Scientist: A phenylalanine sits on a helix of our target, a bacterial DUF1476 domain-containing protein, amid a site rich in charged side chains. We have a minibinder of 89 residues for that site.

The target is: MTTFDSRGQAFEAEFQHDQELLFRIQNRRNKLLGLWAAELLGKTGADAEAYAKEVIMSDFEKQTDEDVHDKVYADLKIHDVDLSDHRLRKKMDALLAVARQQIMTEATPK

The starting binder is: SEAEKQKAINEIIDIAVEKAKEDVKEAIRLLKALMFPPSQEMARVVFQLVQVFKGFEETSEEEVRRKIREALKKLDLEELEEMLEAVSQ

Modelled complex:
């Protein structure tokens, strides 16, 4: 008789854990993207880190990659970096895979 | 010490809630700066706080403060000081 309550609590807990992992993966991807773009923009050291933080902070709750994409794409175009919209999106997809691997490795008990 | 942790927790709550009252998106932005790179526990707490602030307009201030306090109890003093610096920007 408490099966529905237990099942609902297990589903909610698993959903929150999945959402937490997605949050970490997306922010890791944005960090990696920011550092990669910073190199193309000629930024190093603390300047590159500051840029990567700006990229992480640009990802709003509207649940699209578009805010991040638009920021990075505009920054690259202003600095005359020859990179197409398609290649930027392809890089974002590749870095999402890298970020997923890094986060899942870190989530494994050490 | 426990007293230093409670002081830091109280300060974080006061600053973050007041910033969220003015602009909840800015409060979320400041918290996300901690994701570069966070400890595992910091990442979990930042996620929880972001979720709380996403519901800021539908949640009483008393309930918002309670939820934030519960999440912040999971951080050690060093992590709390790092978060305090971030939200104070």
């Amino acid at each position: 008789m408490t099966t529905f309550d237990s099942r609902g609590q297990a589903f909610e807990a698993e959903f929150q854990h999945d959402q937490e992992l997605l949050f970490r993966i997306q922010n890791r991807r944005n960090k990696l993207l920011g550092l990669w773009a910073a190199e193309l923009l000629g930024k190093t050291g603390a300047d590159a880190e500051a840029y990567a933080k700006e990229v992480i902070m640009s990802d709003f709750e509207k649940q699209t990659d578009e805010d991040v994409h638009d920021k990075v794409y505009a920054d690259l175009k202003i600095h005359d970096v020859d990179l197409s919209d398609h290649r930027l999106r392809k890089k974002m997809d590749a870095l999402l895979a890298v970020a997923r691997q890094q986060i899942m490795t870190e989530a494994t008990p050490k | 010490s426990e007293a230093e942790k409670q002081k830091a927790i109280n300060e974080i709550i006061d600053i973050a809630v007041e910033k969220a009252k003015e602009d909840v998106k800015e409060a979320i932005r400041l918290l996300k700066a901690l994701m570069f790179p966070p400890s595992q526990e910091m990442a979990r707490v930042v996620f929880q706080l972001v979720q709380v602030f996403k519901g800021f307009e539908e949640t009483s201030e008393e309930e918002v403060r309670r939820k934030i306090r519960e999440a912040l109890k999971k951080l050690d003093l060093e992590e709390l000081e790092e978060m305090l610096e971030a939200v104070s920007q």

How do they meet?

Colleague: Every structure and binding change here comes from computation, and none is an experimental observation. That phenylalanine is the target's F23, met by binder M35 from helix 2 and V46, F47 and V50 from helix 3. Binder F36 lies against a neighboring patch, and R44 pairs with target E20. Each mutant is compared with the incumbent, the best design so far.

Scientist: What does K to Y at position 74 of the binder do?

Colleague: Predicted binding stays about the same. Neither side chain makes steady contact with the target from this spot on helix 4, so the ring apparently has nothing to engage. K74 stays.

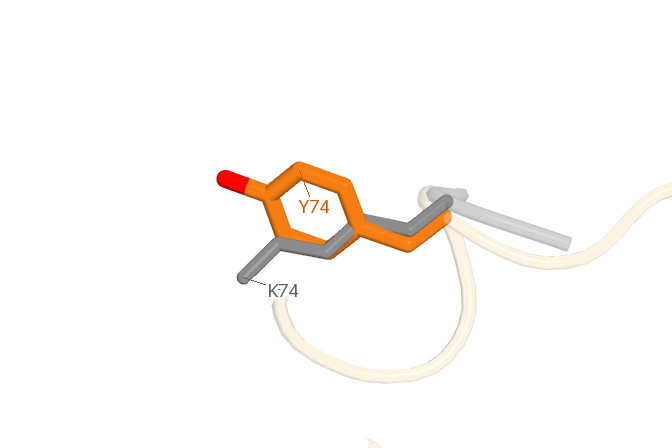
K to Y at position 74, old side chain gray and new orange, with no target residue near enough to appear in blue. These views use one predicted model apiece and draw its polar contacts as dashes; the description keeps to bonds found in a majority of the models.

Scientist: And V to N at position 46?

Colleague: That is predicted to weaken binding greatly. Valine rests against target F23, whereas the mutant cannot be placed reliably on the target. A polar amide is probably a poor partner for that ring.

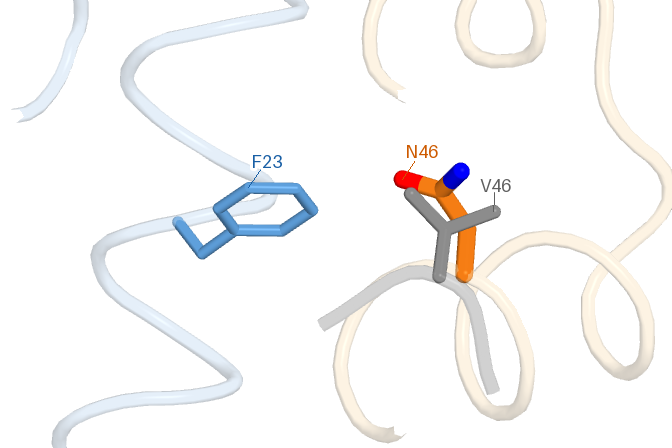
V to N at position 46, with target F23.

Scientist: How about F to D at position 36?

Colleague: Binding is predicted to hold roughly level, so the incumbent stands. On helix 2, phenylalanine touches target K31, E49, A52, K53 and I56. Aspartate retains K31, K53 and I56 and forms a salt bridge with K31, which may offset the lost packing and the like charge of nearby E49.

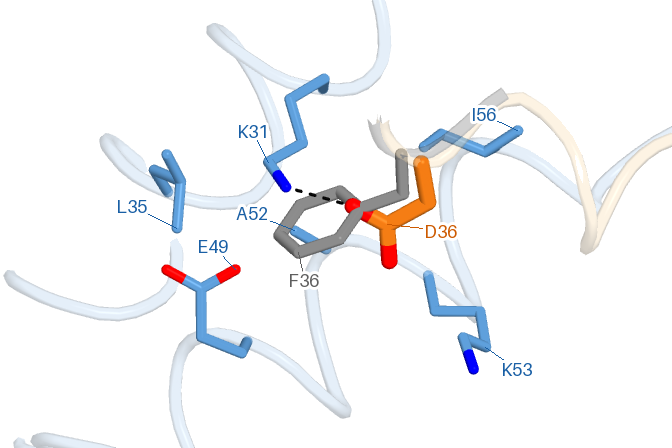
F to D at position 36, with target K31, E49, K53 and I56.

Scientist: What happens with M to V at position 35?

Colleague: A large weakening of binding is predicted. Methionine lies against target F23 and N27, and with valine no dependable binding arrangement emerges. The short, branched side chain may be unable to fill the same space.

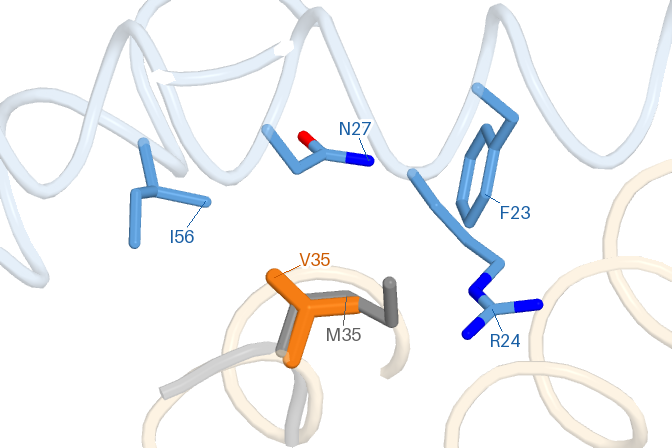
M to V at position 35, with target F23, R24, N27 and I56.

Scientist: And F to N at position 47?

Colleague: This mutation is predicted to weaken binding sharply. The binder's ring spans target Q19, E20 and F23, while asparagine reaches only F23. Binder K32 gains a hydrogen bond to target N27, but that seemingly cannot replace the broad aromatic surface.

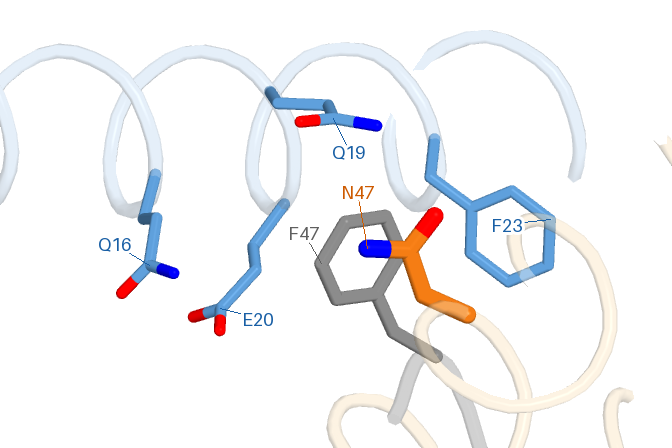
F to N at position 47, with target Q16, Q19, E20 and F23.

Scientist: What about K to H at position 54?

Colleague: Predicted binding is far weaker, and the mutant's placement becomes uncertain. This helix 3 lysine has no steady target partner, so the contacts do not explain the loss.

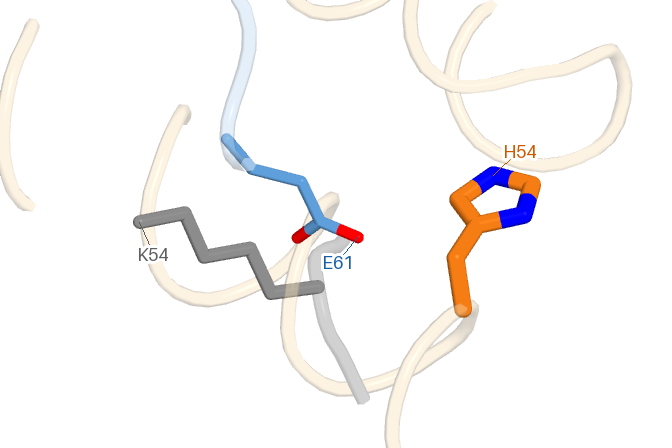
K to H at position 54, overlaid on the earlier design's pose, with target E61.

Scientist: Back on helix 2, what does F to V at position 36 give?

Colleague: Little change in predicted binding, and F36 remains. Valine loses target E49 and A52 but keeps K31, K53 and I56, as aspartate does. That suggests the ring's extra reach adds little.

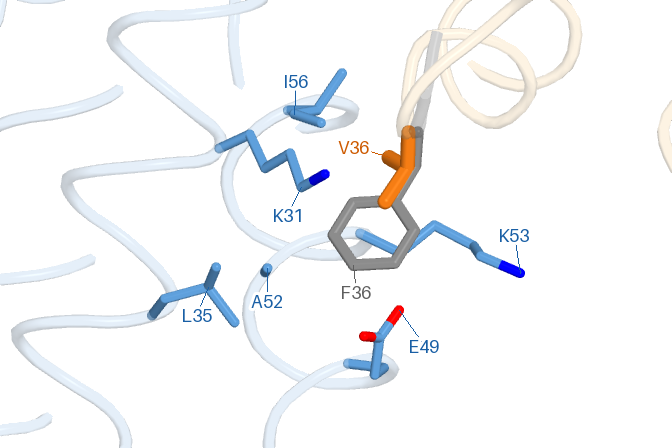
F to V at position 36, with target K31, E49, A52, K53 and I56.

Scientist: And R to W at position 29?

Colleague: It is predicted to weaken binding. This helix 2 arginine leans on target M57, and tryptophan touches both M57 and F60, so lost packing is not the explanation. Perhaps the positive charge is useful near the target's acidic loop, which carries D59 and E61.

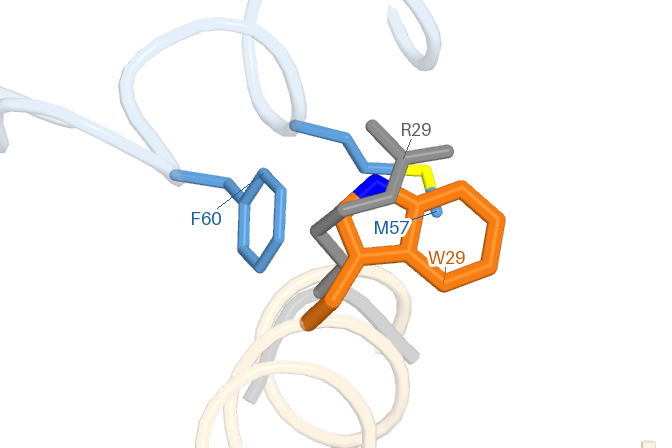
R to W at position 29, with target M57 and F60.

Scientist: How does M to R at position 35 fare?

Colleague: Binding is expected to weaken severely. Methionine's fit against target F23 and N27 gives way to a complex too uncertain to interpret. Arginine is long but charged, and valine nonpolar but short, so the position probably needs both reach and nonpolar character.

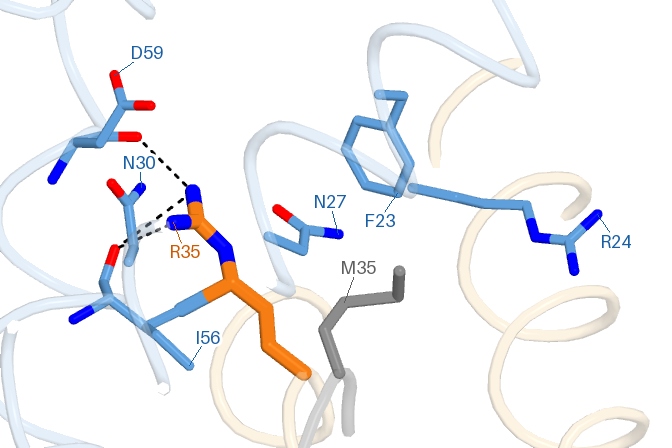
M to R at position 35, with target residues including F23, R24 and N27.

Scientist: What about E to K at position 57?

Colleague: That is predicted to strengthen binding greatly, and the mutant becomes the incumbent. Neither residue steadily touches the target from this helix 3 position, but binder K32 now lies against target F23 and I56 and hydrogen bonds to N27. The effect looks indirect: reversing the charge may suit the target's acidic groups or shift how the binder settles.

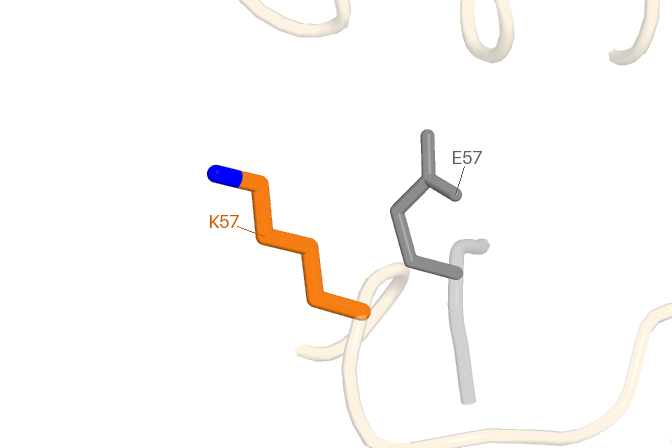
E to K at position 57, with no target residue near enough to draw.

Scientist: With K57 carried forward, what does F to T at position 47 do?

Colleague: Much weaker binding is predicted. Phenylalanine covers target Q19, E20 and F23, whereas the threonine mutant finds no convincing position. Like asparagine, threonine is probably too small and polar to stand in for the ring.

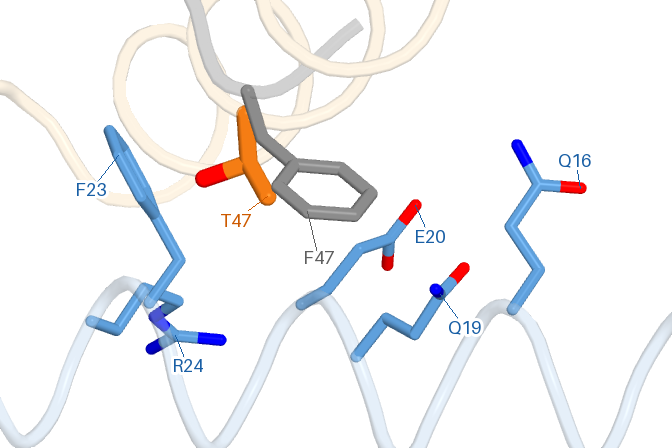
F to T at position 47, with target Q16, Q19, E20, F23 and R24.

Scientist: And P to E at position 37?

Colleague: This mutation is predicted to strengthen binding, so E37 joins K57 in the incumbent. Either residue only grazes target K31 from this binder loop, but the backbone of neighboring F36 gains a hydrogen bond to K31. Meanwhile binder K32 lets go of target F23 and N27, and binder V50 loses target E61. Replacing rigid proline may let the backbone adjust, and a negative charge may suit the nearby lysine.

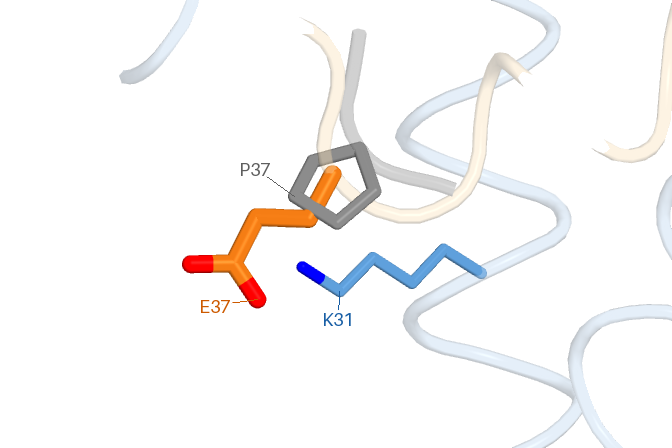
P to E at position 37, with target K31.

Scientist: On that background, what about F to L at position 36?

Colleague: Modelled binding is essentially unchanged, and the mutation is not kept. Leucine preserves the backbone hydrogen bond and the packing against target K31, K53 and I56, while dropping E49 and A52. Binder A33 now touches target K53, and binder E37 forms a salt bridge with K31, which may compensate.

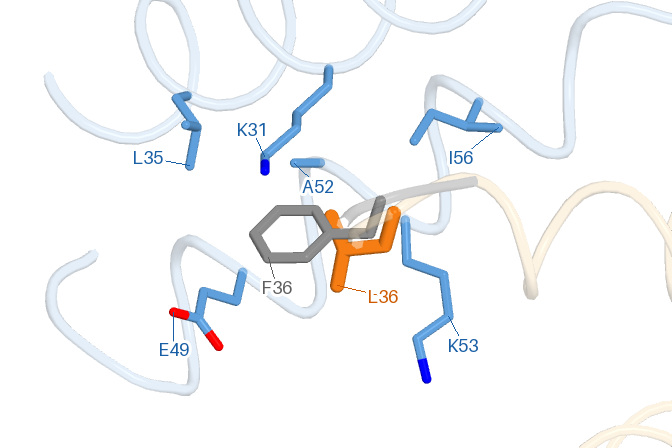
F to L at position 36, with target K31, E49, A52, K53 and I56.

Scientist: What comes of R to K at position 44?

Colleague: The prediction is for similar binding, so R44 stays on helix 3. Lysine still rests against target E20 but lacks arginine's salt bridge, which suggests that the bridge contributes little.

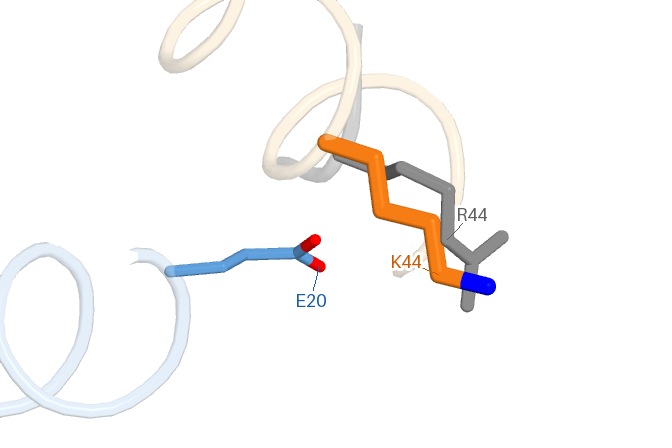
R to K at position 44, with target E20.

Scientist: And Q to D at position 40?

Colleague: Predicted binding hardly moves. This helix 3 glutamine hydrogen bonds to target R24, and aspartate makes a salt bridge and a backbone hydrogen bond with it. The cost of stripping water from the charges may cancel their attraction.

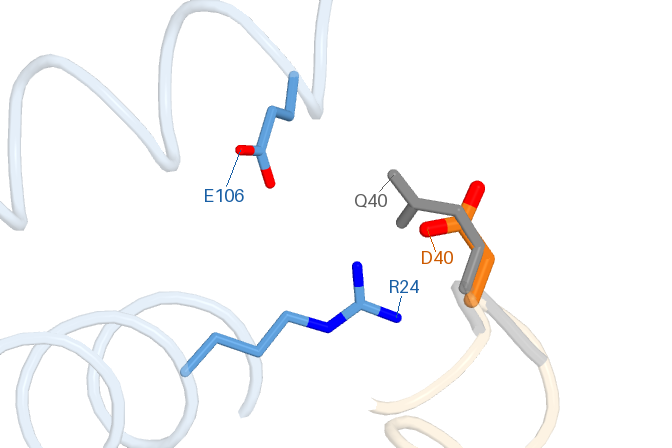
Q to D at position 40, with target R24 and E106.

Scientist: How about Q to E at position 40?

Colleague: Again, no clear change in binding is predicted, and Q40 stays. Glutamate trades the hydrogen bond for a salt bridge with target R24, but also approaches the negative target E106. Neither acid seems to offer more than the neutral amide.

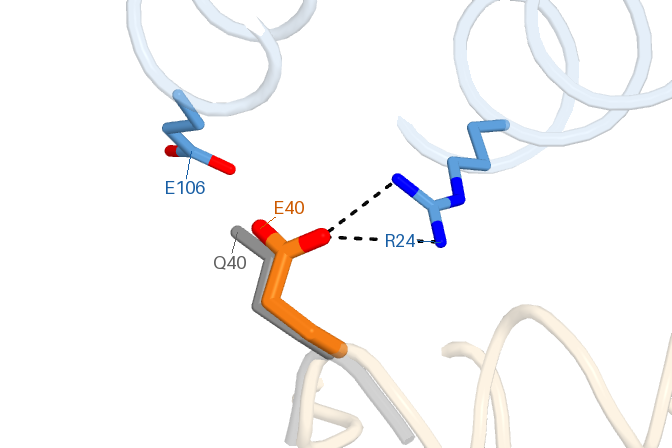
Q to E at position 40, with target R24 and E106.

Scientist: What does K to W at position 32 do?

Colleague: It is predicted to weaken binding. From helix 2, lysine forms salt bridges with target D59 and E61 and hydrogen bonds to the D59 backbone. Tryptophan instead touches target F23, I56, M57, F60 and Q63 and hydrogen bonds to N27. Binder K25 picks up target E61 and binder I28 meets F60, but binder V50 leaves F23. The new packing apparently does not repay what is displaced.

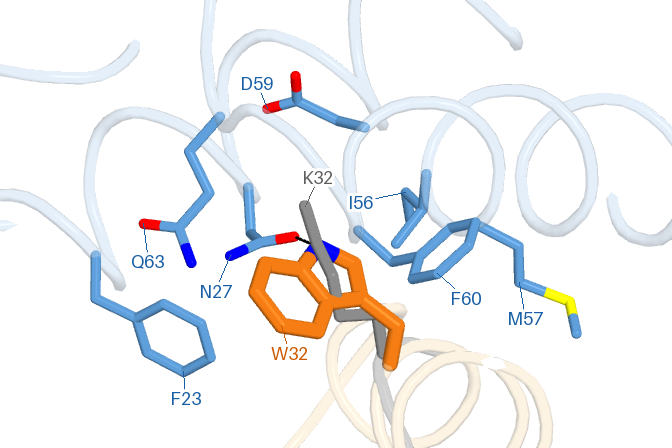
K to W at position 32, with target F23, N27, I56, M57, D59, F60 and Q63.

Scientist: Which design comes out best overall?

Colleague: The one with E to K at position 57 and P to E at position 37. It is predicted to bind far more strongly than the start, with a confidently modelled interface.

Its sequence is: SEAEKQKAINEIIDIAVEKAKEDVKEAIRLLKALMFEPSQEMARVVFQLVQVFKGFKETSEEEVRRKIREALKKLDLEELEEMLEAVSQ

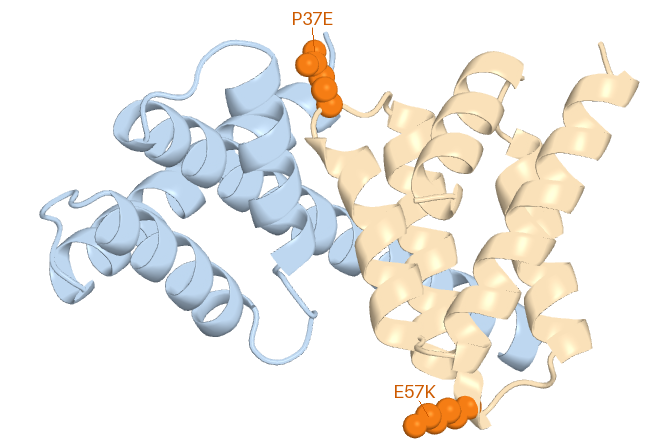
The final complex, target pale blue and binder pale orange, with binder K57 and E37 as orange spheres.

Scientist: So what does this target want from a binder?

Colleague: The predictions favor nonpolar cover for target F23: a long, uncharged methionine at binder position 35, valine at 46 and an aromatic ring at 47, with the untested V50 alongside. Around that core they favor lysine at 32 facing target D59 and E61, lysine at 57, glutamate in the loop at 37, and retaining R29 and K54. Positions 36, 40 and 44 tolerate the alternatives tried without gaining from them.

They argue against small polar residues at 46 or 47, a short or charged side chain at 35, and tryptophan at 29 or 32. On this surface, wider contact or an added salt bridge does not by itself mean stronger predicted binding.